The target was a PTS EIIA type-2 domain-containing protein from Staphylococcus, with the sequence: MKKIINDYATNKLTLAEVTEELVELLESNGVLKENNTFIKDVHSRSEQGDLEIYPAVYLPHLKQSYINTSQIIVITRSTDIAIQHKQHFELIIFVVVAMDVSEEAQTYIRNFIKSLADEAYIQKLITKGAM

The starting binder was a nanobody (VHH), numbered sequentially along its chain: QVQLQESGGGLVQAGGSLRLSCAASGNISGIVIMGWYRQAPGKERELVAGISRGGSTKYADSVKGRFTISRDNAKNTVYLQMNSLKPEDTAVYYCAVFYLGDDYDIEIALYWGQGTQVTVSS

Predicted structure:
């Protein structure tokens, strides 16, 4: 069974930089088609504040035809750095959903999103990731 | 599917207090997180505070210790108690809900109120 949730540690400081790094990985792994608008779609939503679910905690979520495989990618920083400005993050969680998402994946993702209502779980993700 | 009604804004002197309220109605079962955002002229909208259905809270660093978010689940109402107000708190304050739909598709939506003006004079 392919794993739906994955951890990714980054040394990038901003959502935009992380998005650029992640798109390359997801294209190379076949999760995204190469001719996609992933960066644009994330940027557009972030300009409107749509992605920040708690201060410095972001949930970029997309369901698009260019997504081949549904996944949750939990982005943590390579080092623990206190976030002092909006350009920094404590946690970014990408949720990418294929148009033909399976019932199993849909149930998993919905339950994961519900668990984000618990800040203790958010803090666990920040310090230890999903695994 | 969710309607939000804010109240409680106004003009106040620095050091003063205001309490904002936001009542949610409609299909409220999908609400995961309620929060308050603010937008000052010429600036991006920023999340000030969030509160989950279970009562977990998180604050922007700029308001920690001065603002308190709370929630009355029976009334589906979220409150923002703003104390020790500063001129830099001047903004339009928006209530918002982070909503997960009940259908078979994963649908995540952010619903906004109309906004309420808070002005802090020096």

All structures and effects described here were computed, with each prediction scored at the binding interface, and none was measured.

The first mutant combined two swaps in the binder's CDR3, L100->F and L110->G, and scored below the starting design. L100 had packed against the target's helical residues R110, I113 and K114, and L110 against the target's D50. No reliable pose emerged for the mutant, so the loss could not be assigned to either the bulkier ring or the deleted side chain. The starting sequence remained the working design.

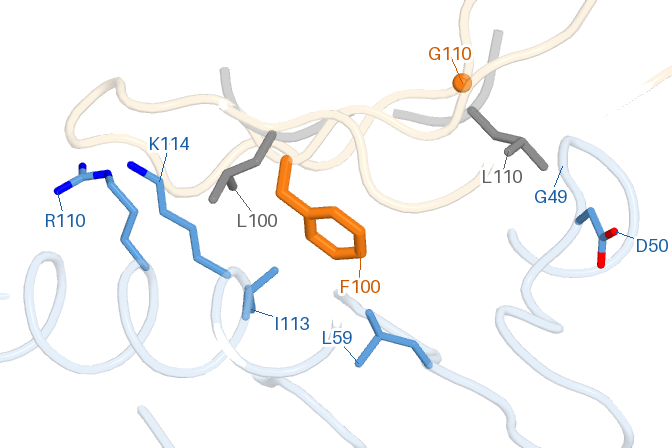
L100->F and L110->G near target D50, R110, I113 and K114, with old side chains in gray, new ones in orange and target residues in blue. Each close-up shows one of several predicted models, with close polar atoms joined by dashes; the text counts only contacts that most of the models share.

The swap S56->K, in CDR2, was predicted to impair binding. The small serine had rested against the target's E119. A lysine might have been expected to pair with that acid, but the complex could not be modelled with confidence, leaving the cause unclear. The serine was kept.

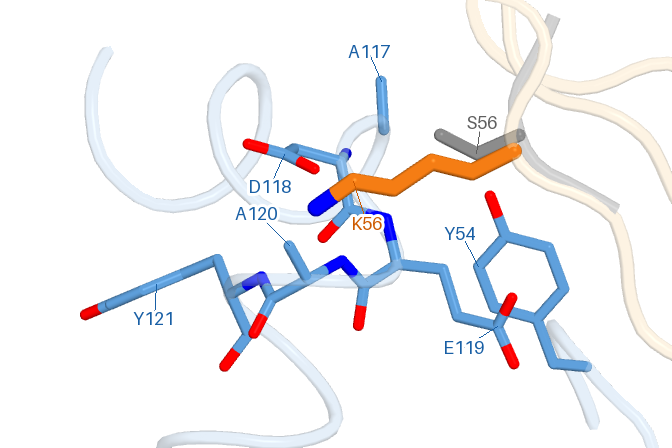
S56->K laid onto the earlier pose, near target Y54, D118 and E119.

With Y59->Q, also in CDR2, the score was essentially unchanged, and the swap was not adopted. Both side chains only grazed the target's P55, which probably explained the indifference. Elsewhere, a little new CDR3 packing came with the loss of the salt bridge from binder D105 to target K63.

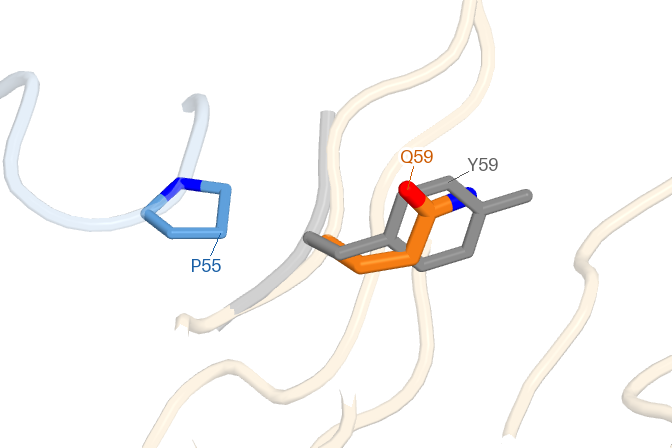
Y59->Q beside target P55.

The CDR2 mutant S52->V was superior by the score and became the working design. Serine had touched the target's A117 and hydrogen-bonded to its backbone. Valine gave up that bond but packed against target Y54, A117 and E119. Meanwhile, binder R53 gained a backbone-to-backbone hydrogen bond with A117, and binder V32 reached target L116. A compact nonpolar side chain apparently seated this region better than a hydroxyl did.

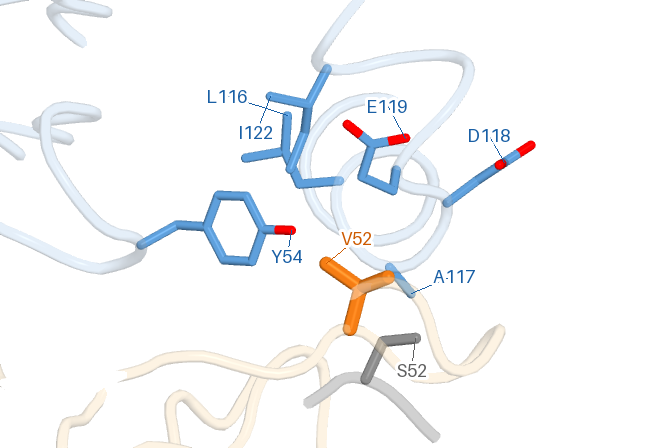
S52->V among target Y54, L116, A117 and E119.

For D103->E, in CDR3, the predicted effect was strongly negative, and the aspartate stayed. The backbone of D103 had hydrogen-bonded to the target's R110, whereas that of E103 bonded to the target's Q106, a helical turn away. The swap preserved charge, so the extra methylene may have shifted the loop, although the contacts did not account for so large a drop.

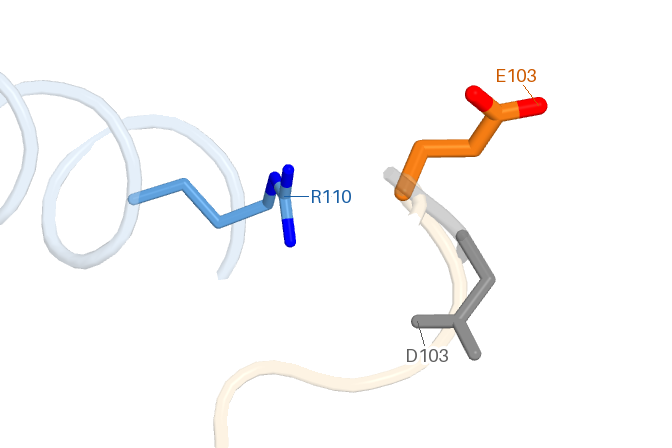
D103->E near target R110.

The CDR3 swap I108->S scored far below the working design and was discarded. Isoleucine had packed between the target's H61, on a strand, and I113, on a helix. The mutant had no dependable pose, but a short polar serine would presumably have left that space poorly filled.

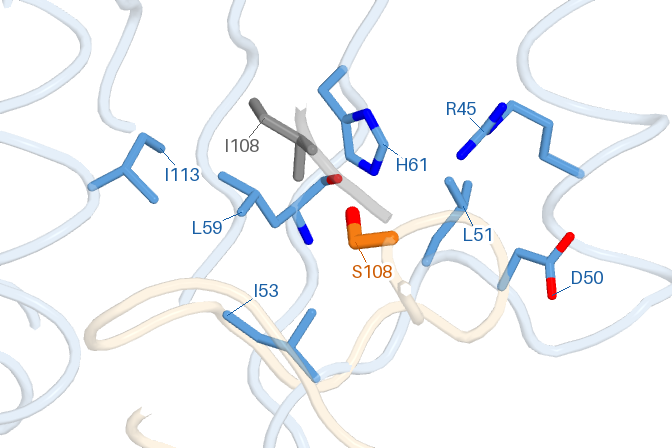
I108->S laid onto the earlier pose, near target L59, H61 and I113.

A mutant carrying S56->D in CDR2 with L100->G and G101->Y in CDR3 was greatly inferior by the score, and it too was dropped. Its binding geometry was uncertain. It put an acid where serine had met the target's E119, removed the leucine lying on the target helix, and enlarged a glycine whose backbone had bonded to target R110. Any of these could have contributed.

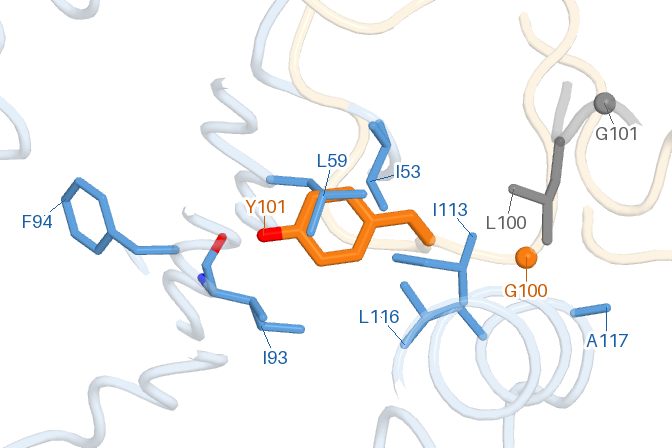
L100->G and G101->Y laid onto the earlier pose, with target I53, L59, I113 and A117.

The swap I108->L was predicted to impair binding and was not retained. Leucine still touched the target's I113 but lost H61, and the nanobody adopted a different pose. Since leucine matches isoleucine in size and is similarly hydrophobic, the site seemed to depend on where the side chain branched as well.

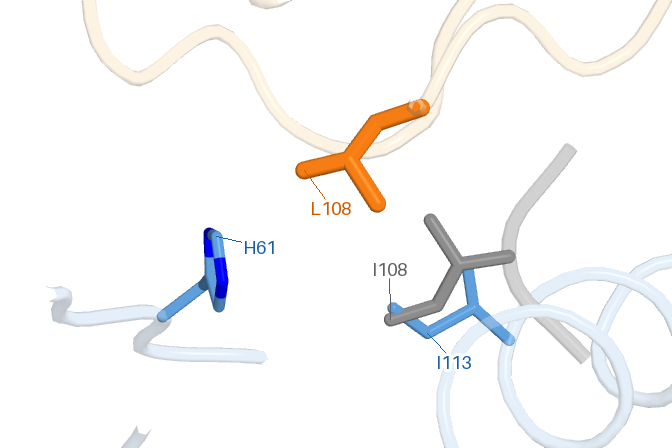
I108->L near target H61 and I113, with the old binder laid onto the new pose.

Together, K58->R in CDR2 and L110->S in CDR3 scored above the working design, and both were carried forward. Lysine had packed on the target's Y54 and P55, bonded to the P55 backbone and formed a salt bridge with target E90. Arginine lacked the backbone bond in this model but kept the packing and bridged both E90 and E119, as its broad guanidinium group allows. S110 gave up leucine's contact with target D50 and found no stable partner. The added salt bridge was a plausible source of the gain, but neither swap was tested alone.

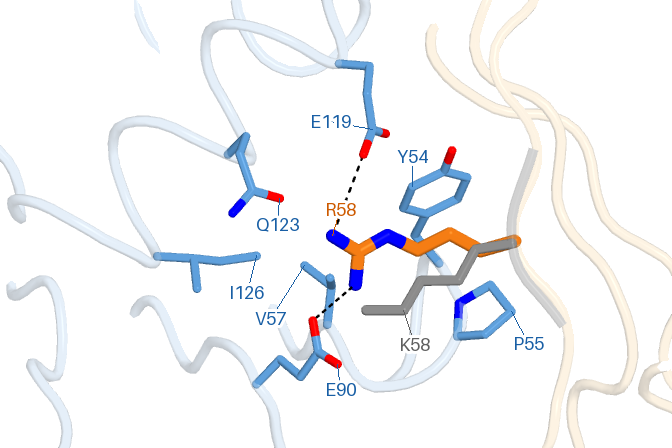
K58->R among target Y54, P55, E90 and E119.

The CDR1 swap I33->M had a large negative predicted effect and was rejected. Isoleucine had packed on both I53 and Y54 of a target loop, while methionine held only I53. The binder's neighboring V32 also lost target L116 and A117, and new contacts from the framework did not compensate. The stiffer, branched isoleucine probably supported this patch better than a flexible chain could.

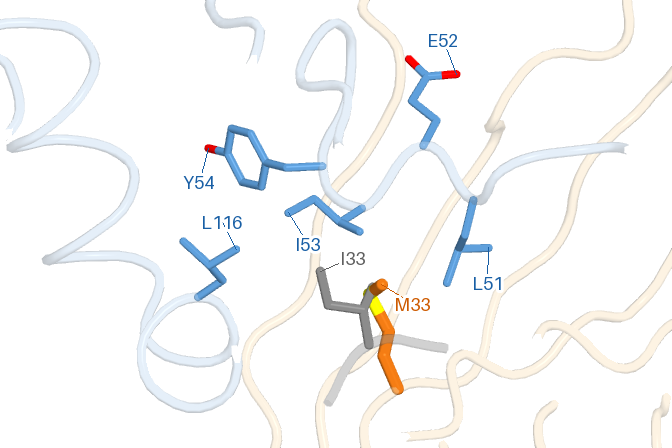
I33->M beside target I53, Y54 and L116.

Combining R53->Y in CDR2 with L100->R and D103->N in CDR3 gave a mutant far inferior by the score, so the working design stood. The original residues had, respectively, touched target A117, packed along the target helix and made a backbone hydrogen bond to target R110. Arginine at position 100 might have been repelled by the target's R110 and K114, but with simultaneous swaps and no trustworthy pose, this remained conjecture.

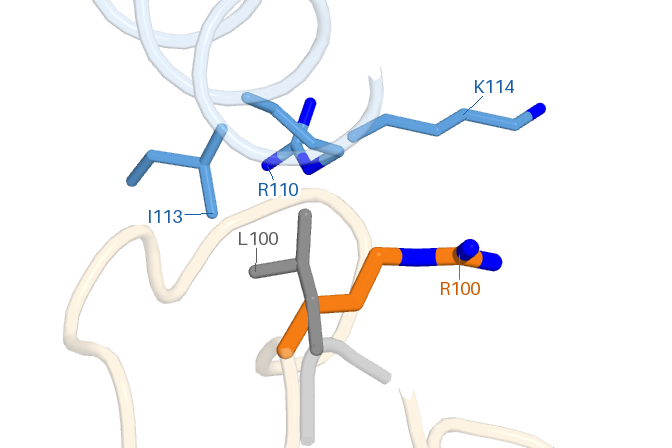
L100->R near target R110, I113 and K114.

The swap G54->L, in CDR2, was predicted to improve binding and joined the working design. Glycine had offered only a backbone-to-backbone hydrogen bond with the target's A117. Leucine preserved it and added packing against target A117 and D118. That extra buried surface apparently outweighed the loss of a hydrogen bond from binder T57 to target Y54 and of binder I106's contact with target R110.

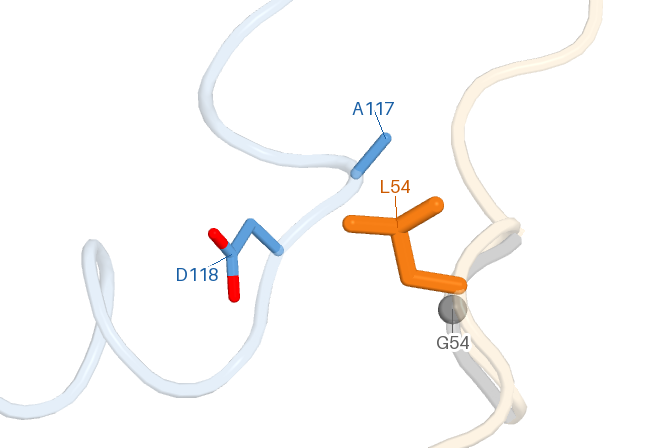
G54->L against target A117 and D118.

The CDR1 mutant I33->R scored far below the working design and was set aside. No pose could be assigned with confidence. Isoleucine had lain on the target's I53 and Y54, a largely nonpolar surface likely to suit a long, charged side chain poorly.

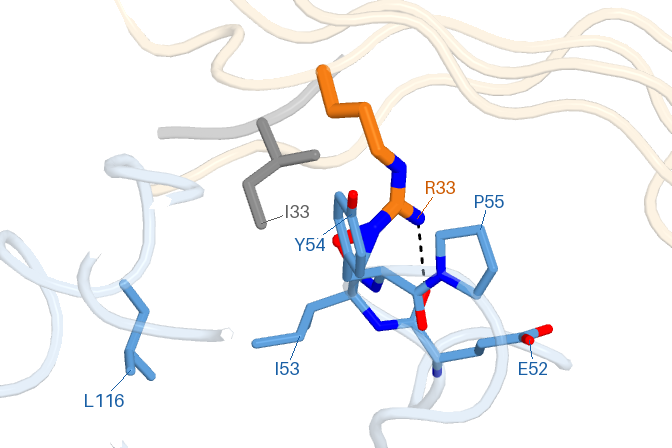
I33->R near target E52, I53, Y54 and P55.

The reversion V52->S, in CDR2, was inferior by the score, so valine remained. Serine recovered its hydrogen bond to the backbone of target A117 but lost valine's packing on target Y54. Binder L54 also lost its backbone bond to A117, and binder V32 its contact with target L116. As before, nonpolar packing seemed worth more here than the hydroxyl's bond.

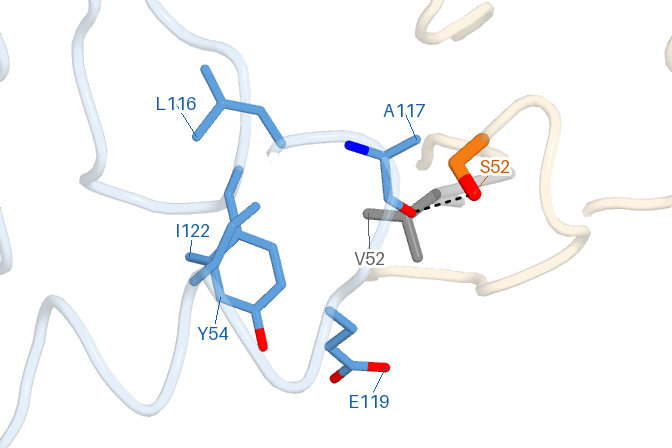
V52->S among target Y54, L116 and A117.

The predicted effect of F98->L, Y104->N and E107->L, all in CDR3, was positive, and the three entered the working design. L98 kept phenylalanine's packing on target I53 and L59 but not on I113, which binder V32 now reached. Y104 had only brushed target Q106, whereas the backbone of N104 hydrogen-bonded to target K63. E107 had lacked a consistent partner, while L107 packed on target Q106, I109 and R110. Binder I108 gained target V95, although I106 lost packing and D103 lost its bond to R110. Nonpolar coverage of the helix by L107 may have helped, but the individual contributions were not separated.

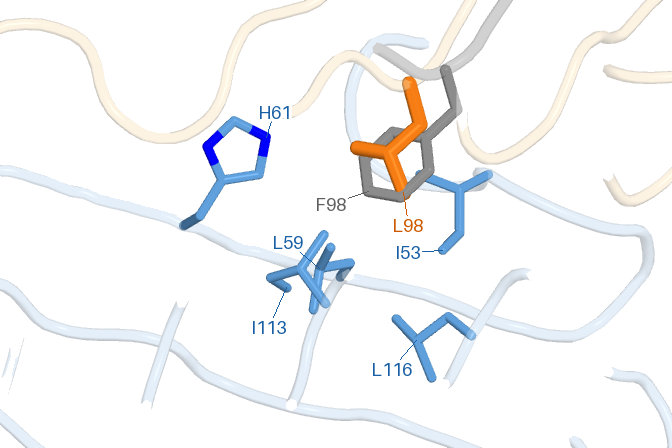
F98->L among target I53, L59 and I113.

The CDR2 swap V52->Y was predicted to impair binding and was not kept. Tyrosine packed on the target's L116 and A117 but no longer on its Y54. Binder V32 lost both L116 and A117, and binder L54 lost its backbone bond to A117, suggesting that the large ring crowded out its neighbors.

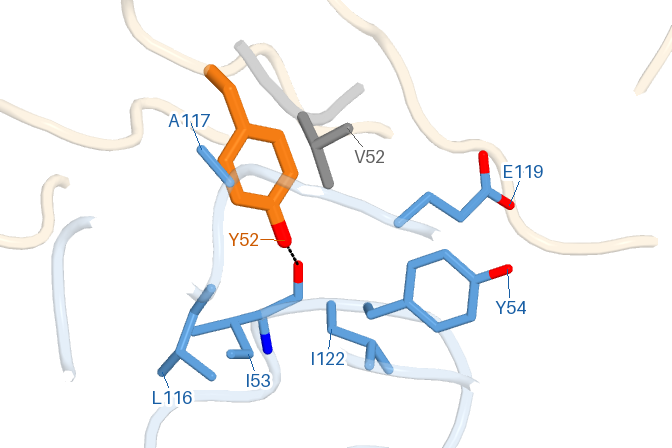
V52->Y among target Y54, L116 and A117.

The best design overall carried S52->V, G54->L, K58->R, F98->L, Y104->N, E107->L and L110->S. It scored far above the start and had a confidently predicted interface, in which binder S110 now hydrogen-bonded to target D50 and binder R58 to the backbone of target P55. Its sequence was: QVQLQESGGGLVQAGGSLRLSCAASGNISGIVIMGWYRQAPGKERELVAGIVRLGSTRYADSVKGRFTISRDNAKNTVYLQMNSLKPEDTAVYYCAVLYLGDDNDILIASYWGQGTQVTVSS

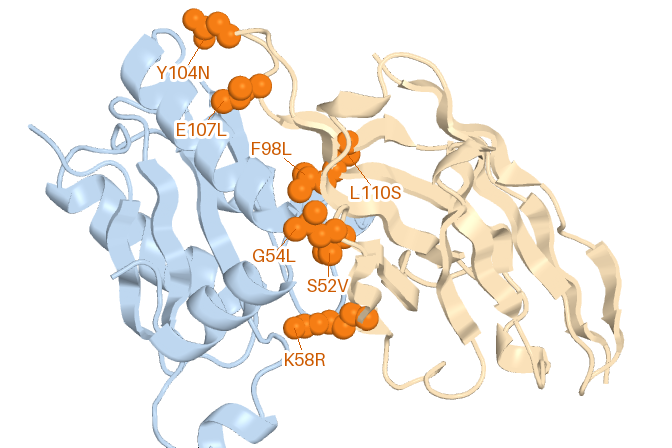
The whole final complex, with the target in pale blue, the binder in pale orange and side chains differing from the start as orange spheres.

Against this target, the predictions favored closely fitted aliphatic side chains on the loop around I53 and Y54 and along the helix from Q106 to A117. On the binder, this meant isoleucine at 33, valine at 52 and leucine at 54 for the target's I53, Y54 and A117, and isoleucine at 108 between the target's H61 and I113. Binder V32, L47, L98, L100 and L107 extended this packing, though none was tested alone. Polar contacts complemented it, with binder R58 bridging target E90 and E119, and binder D102 and D105 pairing with target R110 and K63.

The predictions disfavored methionine or arginine at binder position 33, serine or tyrosine at 52, lysine at 56, glutamate at 103, and serine or leucine at 108. Every mutant that replaced binder L100 also scored lower, though always alongside other swaps. Even conservative swaps could be costly, so the favored side chains were those that matched the target's shape as well as its chemistry.